Client: My target is the DNA repair protein RadC from Lentisphaera, possibly just one domain of it: MIEFETLNVEQGVRYTNDNLDLYKTILVSFYEDYKDAFIKLTQLSNNDLESCHILAHSLKGTTAIIGSEQLPPLFYAIETAAKENSTELATCIEAVKEPFSAMINELKAKGFSE

My starting binder is an antibody Fv: VH: QVQLQQSGAELVKPGASVKLSCKASGYDFFIPRFYWVKQRPGQGLEWIGEIHQLFDDTNFNEKFKSKATLTVDKSSSTAYMQLSSLTSEDSAVYYCTRGYVLQYWGQGTLVTVSA VL: DIQMTQSPASLSVSVGETVTITCRASENIKDFLAWYQQKQGKSPQLLVYAASSLADGVPSRFSGSGSGTQYSLKINSLQSEDFGSYYCQHKSSKSLTFGGGTKLEIK

The two are predicted to dock like this:
Amino acid sequence: MIEFETLNVEQGVRYTNDNLDLYKTILVSFYEDYKDAFIKLTQLSNNDLESCHILAHSLKGTTAIIGSEQLPPLFYAIETAAKENSTELATCIEAVKEPFSAMINELKAKGFSE
Amino acid sequence: QVQLQQSGAELVKPGASVKLSCKASGYDFFIPRFYWVKQRPGQGLEWIGEIHQLFDDTNFNEKFKSKATLTVDKSSSTAYMQLSSLTSEDSAVYYCTRGYVLQYWGQGTLVTVSA
Amino acid sequence: DIQMTQSPASLSVSVGETVTITCRASENIKDFLAWYQQKQGKSPQLLVYAASSLADGVPSRFSGSGSGTQYSLKINSLQSEDFGSYYCQHKSSKSLTFGGGTKLEIK
């Protein structure tokens, strides 16, 4: 059975109606689609606030579904700060850097990269 | 449920360009990429390239890198593929597809390149 | 780039027969392989993902198997609606590759 430090696998598998093969497929897809998301989020925060808001919203949802407990509230803070054009946006983005990187690195280390 | 609606058939002359569209509706935040696939009459499926709706980055089959240009309008969730310098070899059905296992397919757009 | 070699290119078979289609990858693809059915004039439809997992709504007479570089799609007790073309597919971070296809025709 697969185990993660950064993901609650039981919670993530529930979203697939207990289909572990589908869950693993989703993890690979998440890695491929979002591995560079922190860099992109930082760039958008400086250049395109609406897109920054949309990306943060998507990351909040996708990280929750794959079983992250730590990341969704952090992306919610970014989403809110981007929507409100808050001076706290850069701080919120910096707060997600280390936990997001840890999850991406764990996905790669456990063979979910392509 | 995700649905993909592609633009209508095109009849074009050699040397021209054409711009095809693919509009996504429905919600699935797992699937940010649009993929484009070519199928000539009686032939197999051939990947052209893909574009990330949120990042705008692209990845291409080298065969099509100079033929196809991919763009996306994220506010309308619509992807575009422009095919340039058309020849008879470009006559085909072009599909857009999405999903973590490419489970969602548009209906296809027929492009006919005829003198 | 990963190449996908699919065989046979075509088959002429009768309703009720069992059919096996194979797909060979140029390197280990770790079960990240899908099978699609395309009926004449229609878009491809997903049958199998992750080598052996049936997509929703796909009849149980379809099954996928294999590992490493060798994969198969099996159709037990072929039905008239199963005629058409079949494609294997693999996606990596660098490329997306379809097999050459198998046209399944009624004898």

How does it sit?

Consultant: Every structure and binding outcome here is computed rather than measured. Numbering runs sequentially along each chain, without an antibody scheme.

In CDR-H1, heavy Phe29 and Phe30 lie against target Ile65, heavy Pro32 against target Asp33 and Tyr34, and heavy Arg33 pairs with target Asp33. In CDR-H2, heavy His52, Leu54 and Phe55 cover target Asp33, Tyr34, Ala37, Lys40 and Leu55. Heavy Tyr100, in CDR-H3, rests on target Leu22 and Ile26. The light chain meets target Asn19, Asp21, Leu22 and Val28.

Client: What do asparagine in place of heavy Pro32 and tryptophan in place of heavy Tyr100, at those two packing sites, do to the strength of the complex?

Consultant: They are predicted to weaken it greatly. No reliable pose emerges, and neither change can be blamed alone. The starting design remains the incumbent, the best so far.

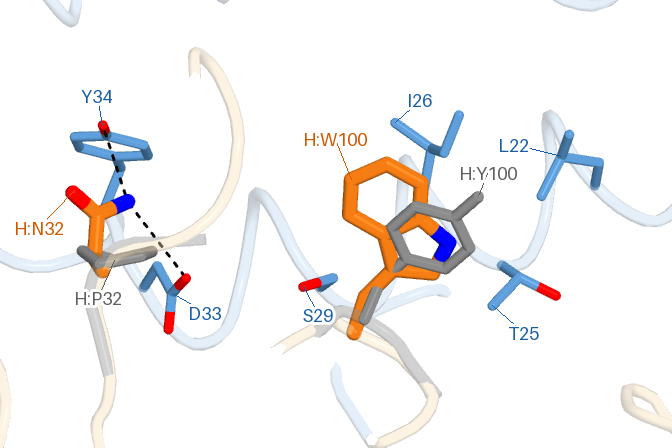
Heavy Pro32 to asparagine and Tyr100 to tryptophan, old side chains gray and new orange, with target Leu22, Ile26, Asp33 and Tyr34 in blue. The close-ups each come from a single predicted structure, whose polar contacts are dashed; only those that persist from model to model count as bonds in the text.

Client: Heavy Arg33 salt-bridges target Asp33 and hydrogen-bonds the backbone of target Glu32. Does tyrosine in its place make a better or a worse binder?

Consultant: A far worse one, by prediction, with no dependable placement. Neutral tyrosine cannot form the salt bridge, which probably matters on this acidic patch.

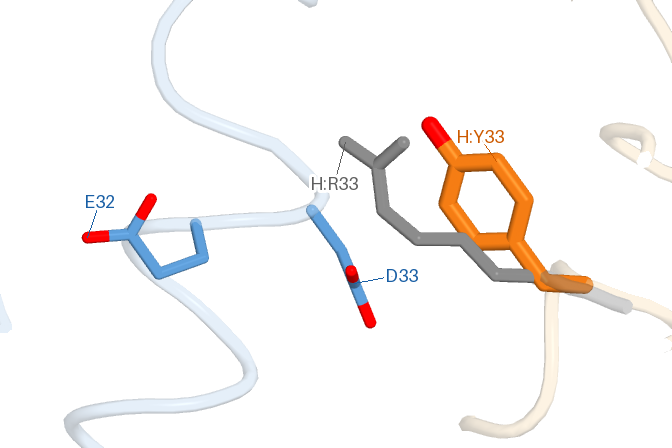
Heavy Arg33 to tyrosine, with target Glu32 and Asp33.

Client: Light His90, in CDR-L3, has no stable target contact. Does lysine in its place compromise recognition?

Consultant: No, predicted recognition improves greatly, and this variant becomes the incumbent. The lysine only grazes target Glu114, while heavy Lys74 loses its contact with target Ser51. Charge attraction may help, but the contacts hardly explain so large a gain.

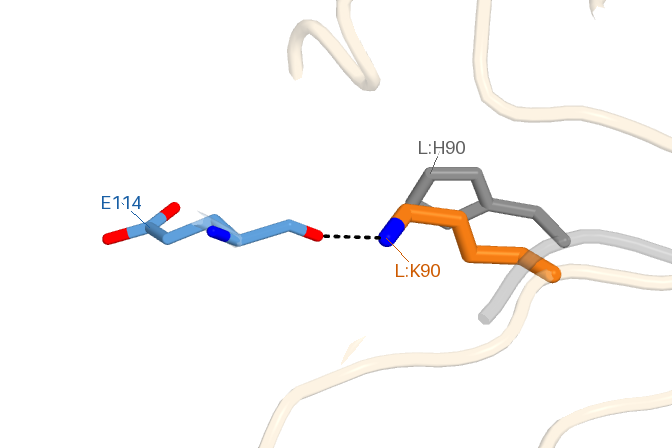
Light His90 to lysine, with target Glu114.

Client: In the same loop, light Ser93 brushes target Glu32 and Lys35. What does lysine in its place do to the complex?

Consultant: It sharply weakens the modelled binding. The lysine merely skims target Glu32 and Ser113, so added positive charge near acids seems insufficient by itself.

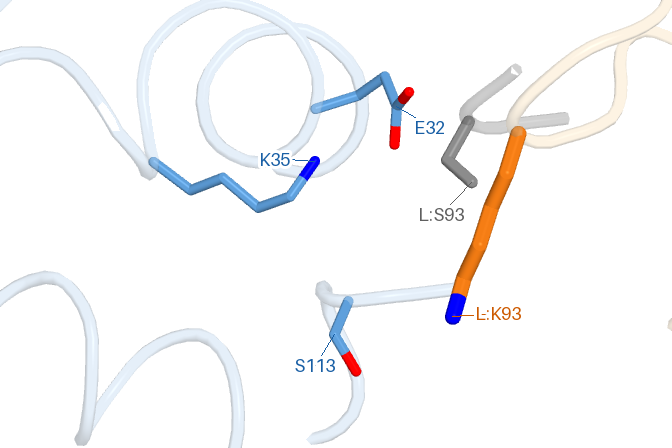
Light Ser93 to lysine, with target Glu32, Lys35 and Ser113.

Client: Heavy Asp57, in CDR-H2, salt-bridges target Lys40. Is the binder better or worse with glutamine in its place?

Consultant: Neither; it is predicted to stay comparable, and the incumbent stands. Glutamine makes no lasting contact, and heavy Phe29 comes off target Thr62. The aspartate's bridge apparently contributes little.

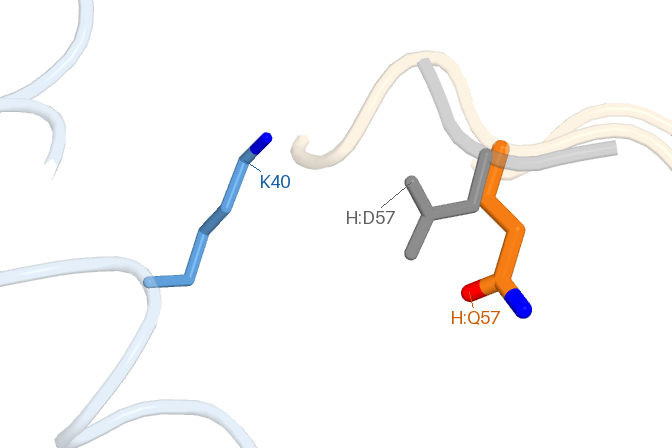
Heavy Asp57 to glutamine, with target Lys40.

Client: Heavy Tyr100 now rests on target Leu22, Ile26 and Ser29. Does methionine in its place compromise recognition?

Consultant: Yes, severely in the prediction, which gives no trustworthy pose. A flexible side chain may be a poor substitute for a flat ring against this helix.

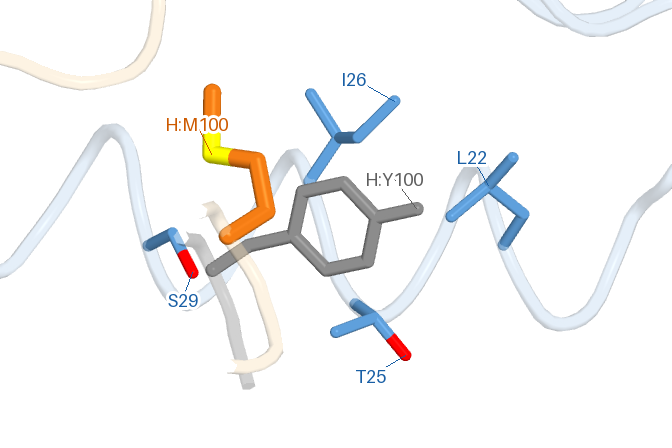
Heavy Tyr100 to methionine, with target Leu22, Ile26 and Ser29.

Client: What does glutamate in place of heavy Asp57, the partner of target Lys40, do to the complex?

Consultant: It is predicted to strengthen it, and joins light Lys90 in the incumbent. Glutamate keeps the bridge and also packs against that target lysine, while heavy Arg33 regains its hydrogen bond to the backbone of target Glu32. The extra methylene probably gives the charge a more comfortable reach.

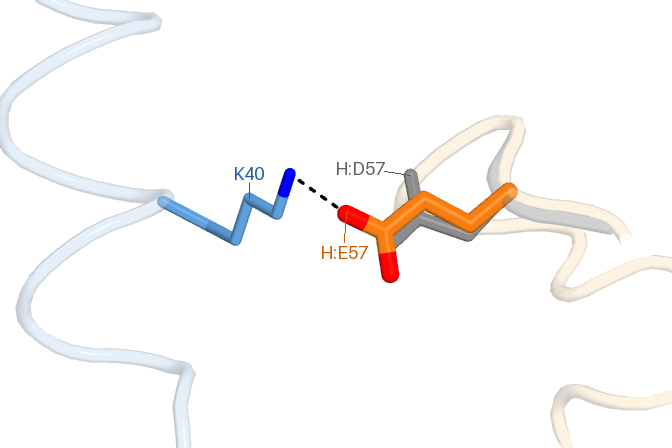
Heavy Asp57 to glutamate, with target Lys40.

Client: Heavy Arg33 holds target Glu32 and Asp33, and light Tyr49, in the framework, leans on target Leu22. Is the binder better or worse with glycine in place of the arginine and histidine in place of the tyrosine?

Consultant: Far worse, as computed, with no convincing placement. Losing the arginine's charge is a plausible cause, though the paired changes cannot be separated.

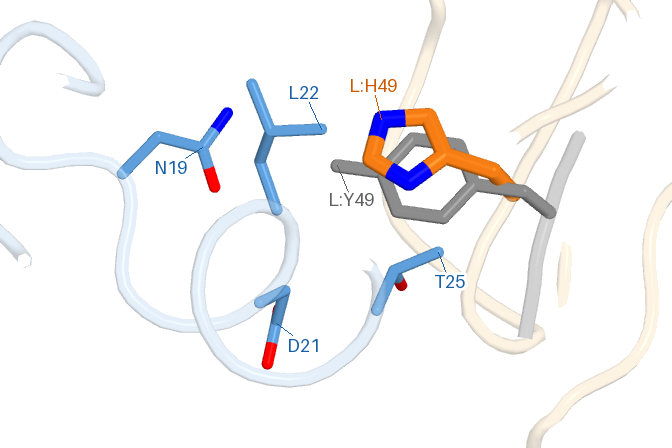
Light Tyr49 to histidine, with target Asn19, Asp21 and Leu22.

Client: Does lysine in place of heavy Pro32, which sits against target Asp33 and Tyr34, compromise recognition?

Consultant: Yes, predicted recognition suffers badly. Lysine only grazes those residues and target Ser58. Heavy Arg33 and His52 lose their hydrogen bonds to the target backbone, and heavy Leu54 leaves target Tyr34, although heavy Phe30 picks up target Tyr15. The compact, rigid proline probably helps seat its neighbours.

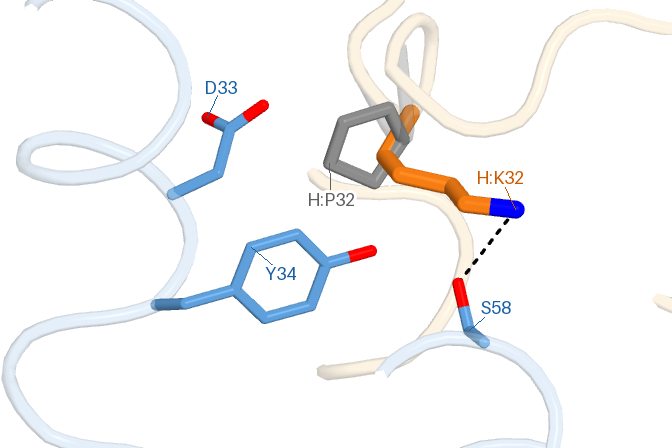
Heavy Pro32 to lysine, with target Asp33, Tyr34 and Ser58.

Client: Light Ser93 now skims target Glu32, Lys35 and Glu114. What does leucine in its place do to binding strength?

Consultant: It is expected to lower it greatly. Leucine packs against target Glu32 and light Lys91 gains a bridge to that glutamate, but heavy Tyr100 loses target Ser29. Extra bulk here may shift the fit elsewhere.

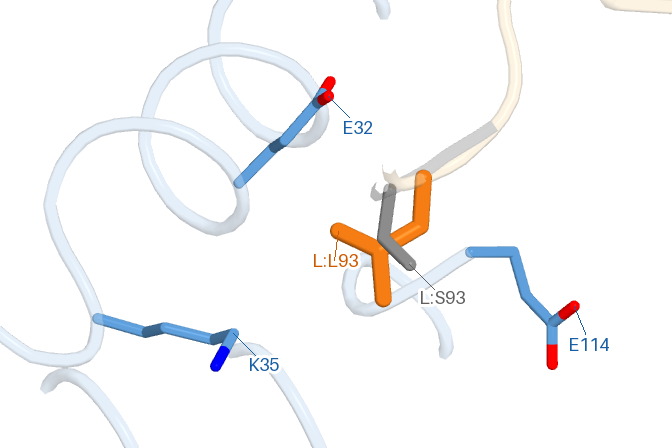
Light Ser93 to leucine, with target Glu32, Lys35 and Glu114.

Client: Light Phe32, in CDR-L1, contacts target Val28 and Glu114. Does tyrosine in its place make a better or a worse binder?

Consultant: Neither; predicted binding is similar, so phenylalanine stays. Tyrosine keeps only the contact with target Val28, and its hydroxyl appears to add nothing.

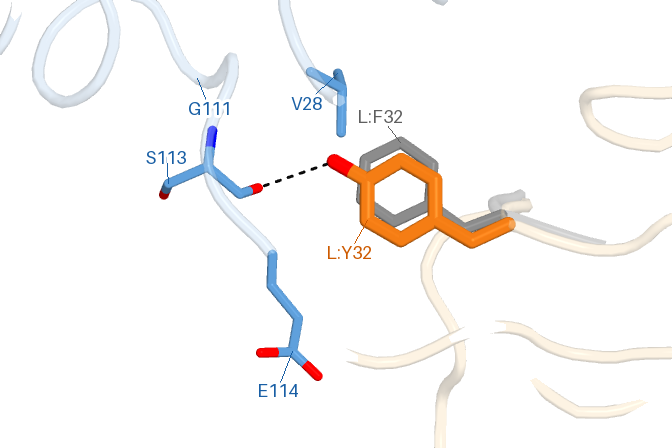
Light Phe32 to tyrosine, with target Val28 and Glu114.

Client: Heavy Tyr27, in CDR-H1, has no persistent target contact. Does histidine in its place compromise recognition?

Consultant: No, modelled recognition is essentially unaffected, and the incumbent stands. Heavy Tyr100 regains target Leu22, but histidine finds no steady partner either, which probably explains the tolerance.

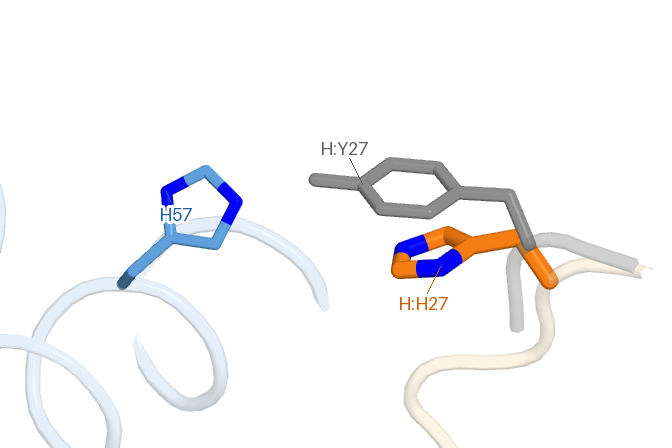
Heavy Tyr27 to histidine, with target His57.

Client: Heavy His52 hydrogen-bonds the backbone of target Asp33, and heavy Tyr100 lies on target Ile26 and Ser29. What do threonine in place of the histidine and leucine in place of the tyrosine do to the complex?

Consultant: They weaken it greatly in the prediction, leaving no credible pose. That fits a preference for heavy Tyr100, though the threonine could also be responsible.

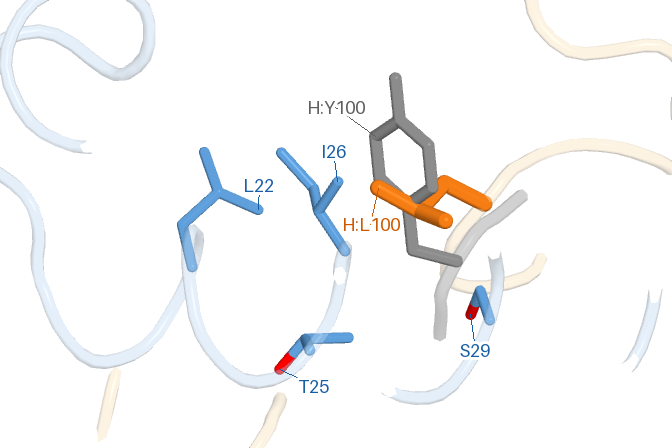
Heavy Tyr100 to leucine, with target Leu22, Ile26 and Ser29.

Client: Heavy Phe29 now just grazes target Thr62, and heavy Ile31 has no steady contact. Is the binder better or worse with asparagine in place of the phenylalanine and lysine in place of the isoleucine?

Consultant: Better, by prediction, and both enter the incumbent. The asparagine brushes target Tyr34 and Ser58. The lysine lies along target Ser29 and Asp33, hydrogen-bonding the first and salt-bridging the second. Light Ala50 gains target Asp21, and light Lys91 bridges to target Glu32. Against that, heavy Glu50 approaches the like charge of target Glu32, and heavy Glu57 loses its packing on target Lys40. The new lysine's bonds look helpful, but no variant isolates either change.

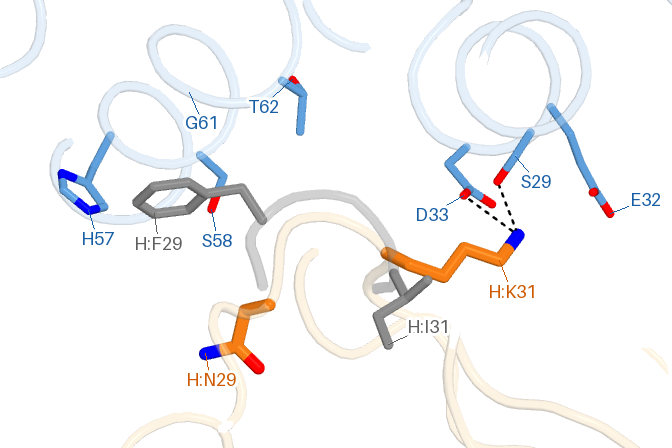
Heavy Phe29 to asparagine and Ile31 to lysine, with target Ser29, Asp33, Ser58 and Thr62.

Client: Does threonine in place of light Phe32, which covers target Val28, compromise recognition?

Consultant: No, computed recognition is about the same, and the incumbent stays. Threonine has no stable target contact, suggesting the ring's packing is dispensable.

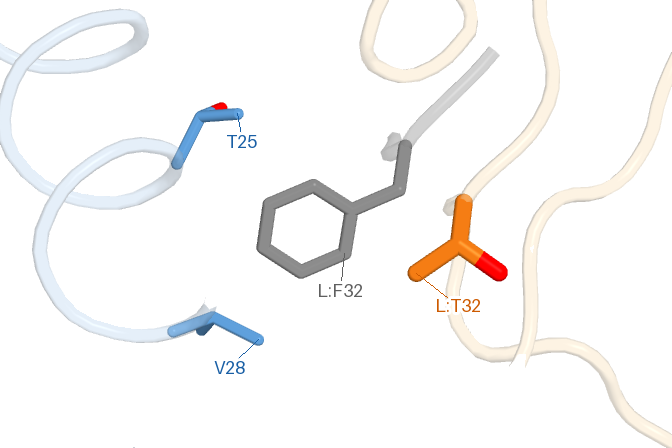
Light Phe32 to threonine, with target Thr25 and Val28.

Client: Heavy Arg33 rests on target Glu32 and bridges to target Asp33, while light Ser93 skims target Glu32 and Glu114. What do histidine in place of the arginine and arginine in place of the serine do to the complex?

Consultant: They are predicted to weaken it. Light Arg93 packs and pairs with target Glu32, but heavy His33 scarcely reaches target Asp33. Light Ala50 leaves target Asp21, and heavy Glu50 no longer crowds target Glu32. The new bridge may not repay the lost one, though either change could carry the cost.

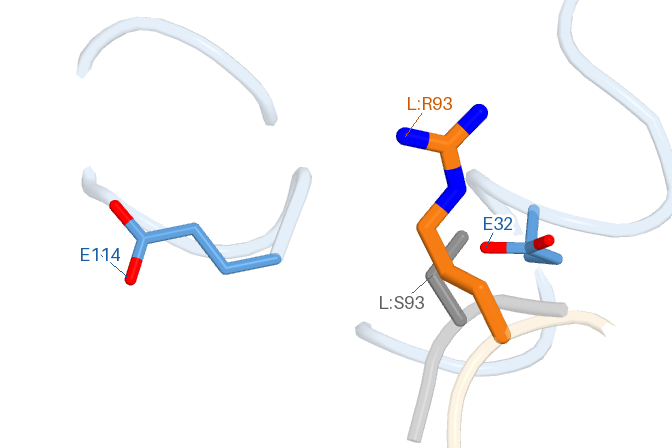
Light Ser93 to arginine, with target Glu32 and Glu114.

Client: Which design comes out best overall?

Consultant: The one carrying light Lys90 with heavy Asn29, Lys31 and Glu57. It has a confidently modelled interface and is predicted to bind far better than the start: VH: QVQLQQSGAELVKPGASVKLSCKASGYDNFKPRFYWVKQRPGQGLEWIGEIHQLFDETNFNEKFKSKATLTVDKSSSTAYMQLSSLTSEDSAVYYCTRGYVLQYWGQGTLVTVSA VL: DIQMTQSPASLSVSVGETVTITCRASENIKDFLAWYQQKQGKSPQLLVYAASSLADGVPSRFSGSGSGTQYSLKINSLQSEDFGSYYCQKKSSKSLTFGGGTKLEIK

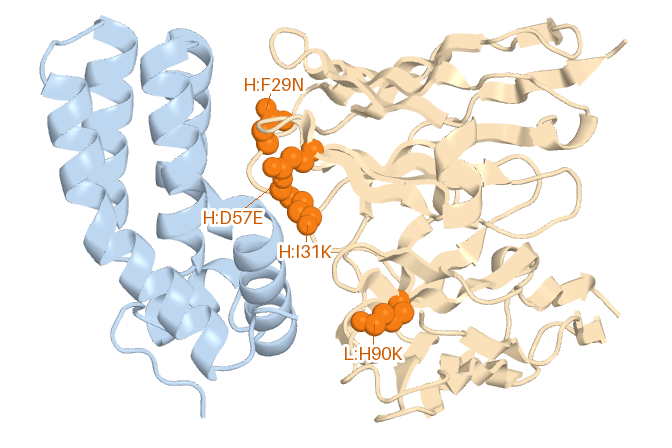
The whole final complex, target pale blue and binder pale orange, with side chains that differ from the start as orange spheres.

Client: So what does this target want from a binder?

Consultant: The predictions favor positive side chains placed to reach target Glu32 and Asp33, as heavy Lys31, heavy Arg33 and light Lys91 do. They favor rigid proline at heavy 32, tyrosine at heavy 100 against target Ile26 and Ser29, the longer acid at heavy 57 facing target Lys40, and, for less clear reasons, lysine at light 90. Heavy Phe30, Leu54 and Phe55 supply hydrophobic packing, and heavy His52 and light Tyr49 add hydrogen bonds, though none of these is changed alone.

Heavy 27 and light 32 tolerate the substitutions tried. The predictions argue against replacing heavy Pro32, Arg33 or Tyr100, and against enlarging light Ser93, even when the larger residue makes new contacts.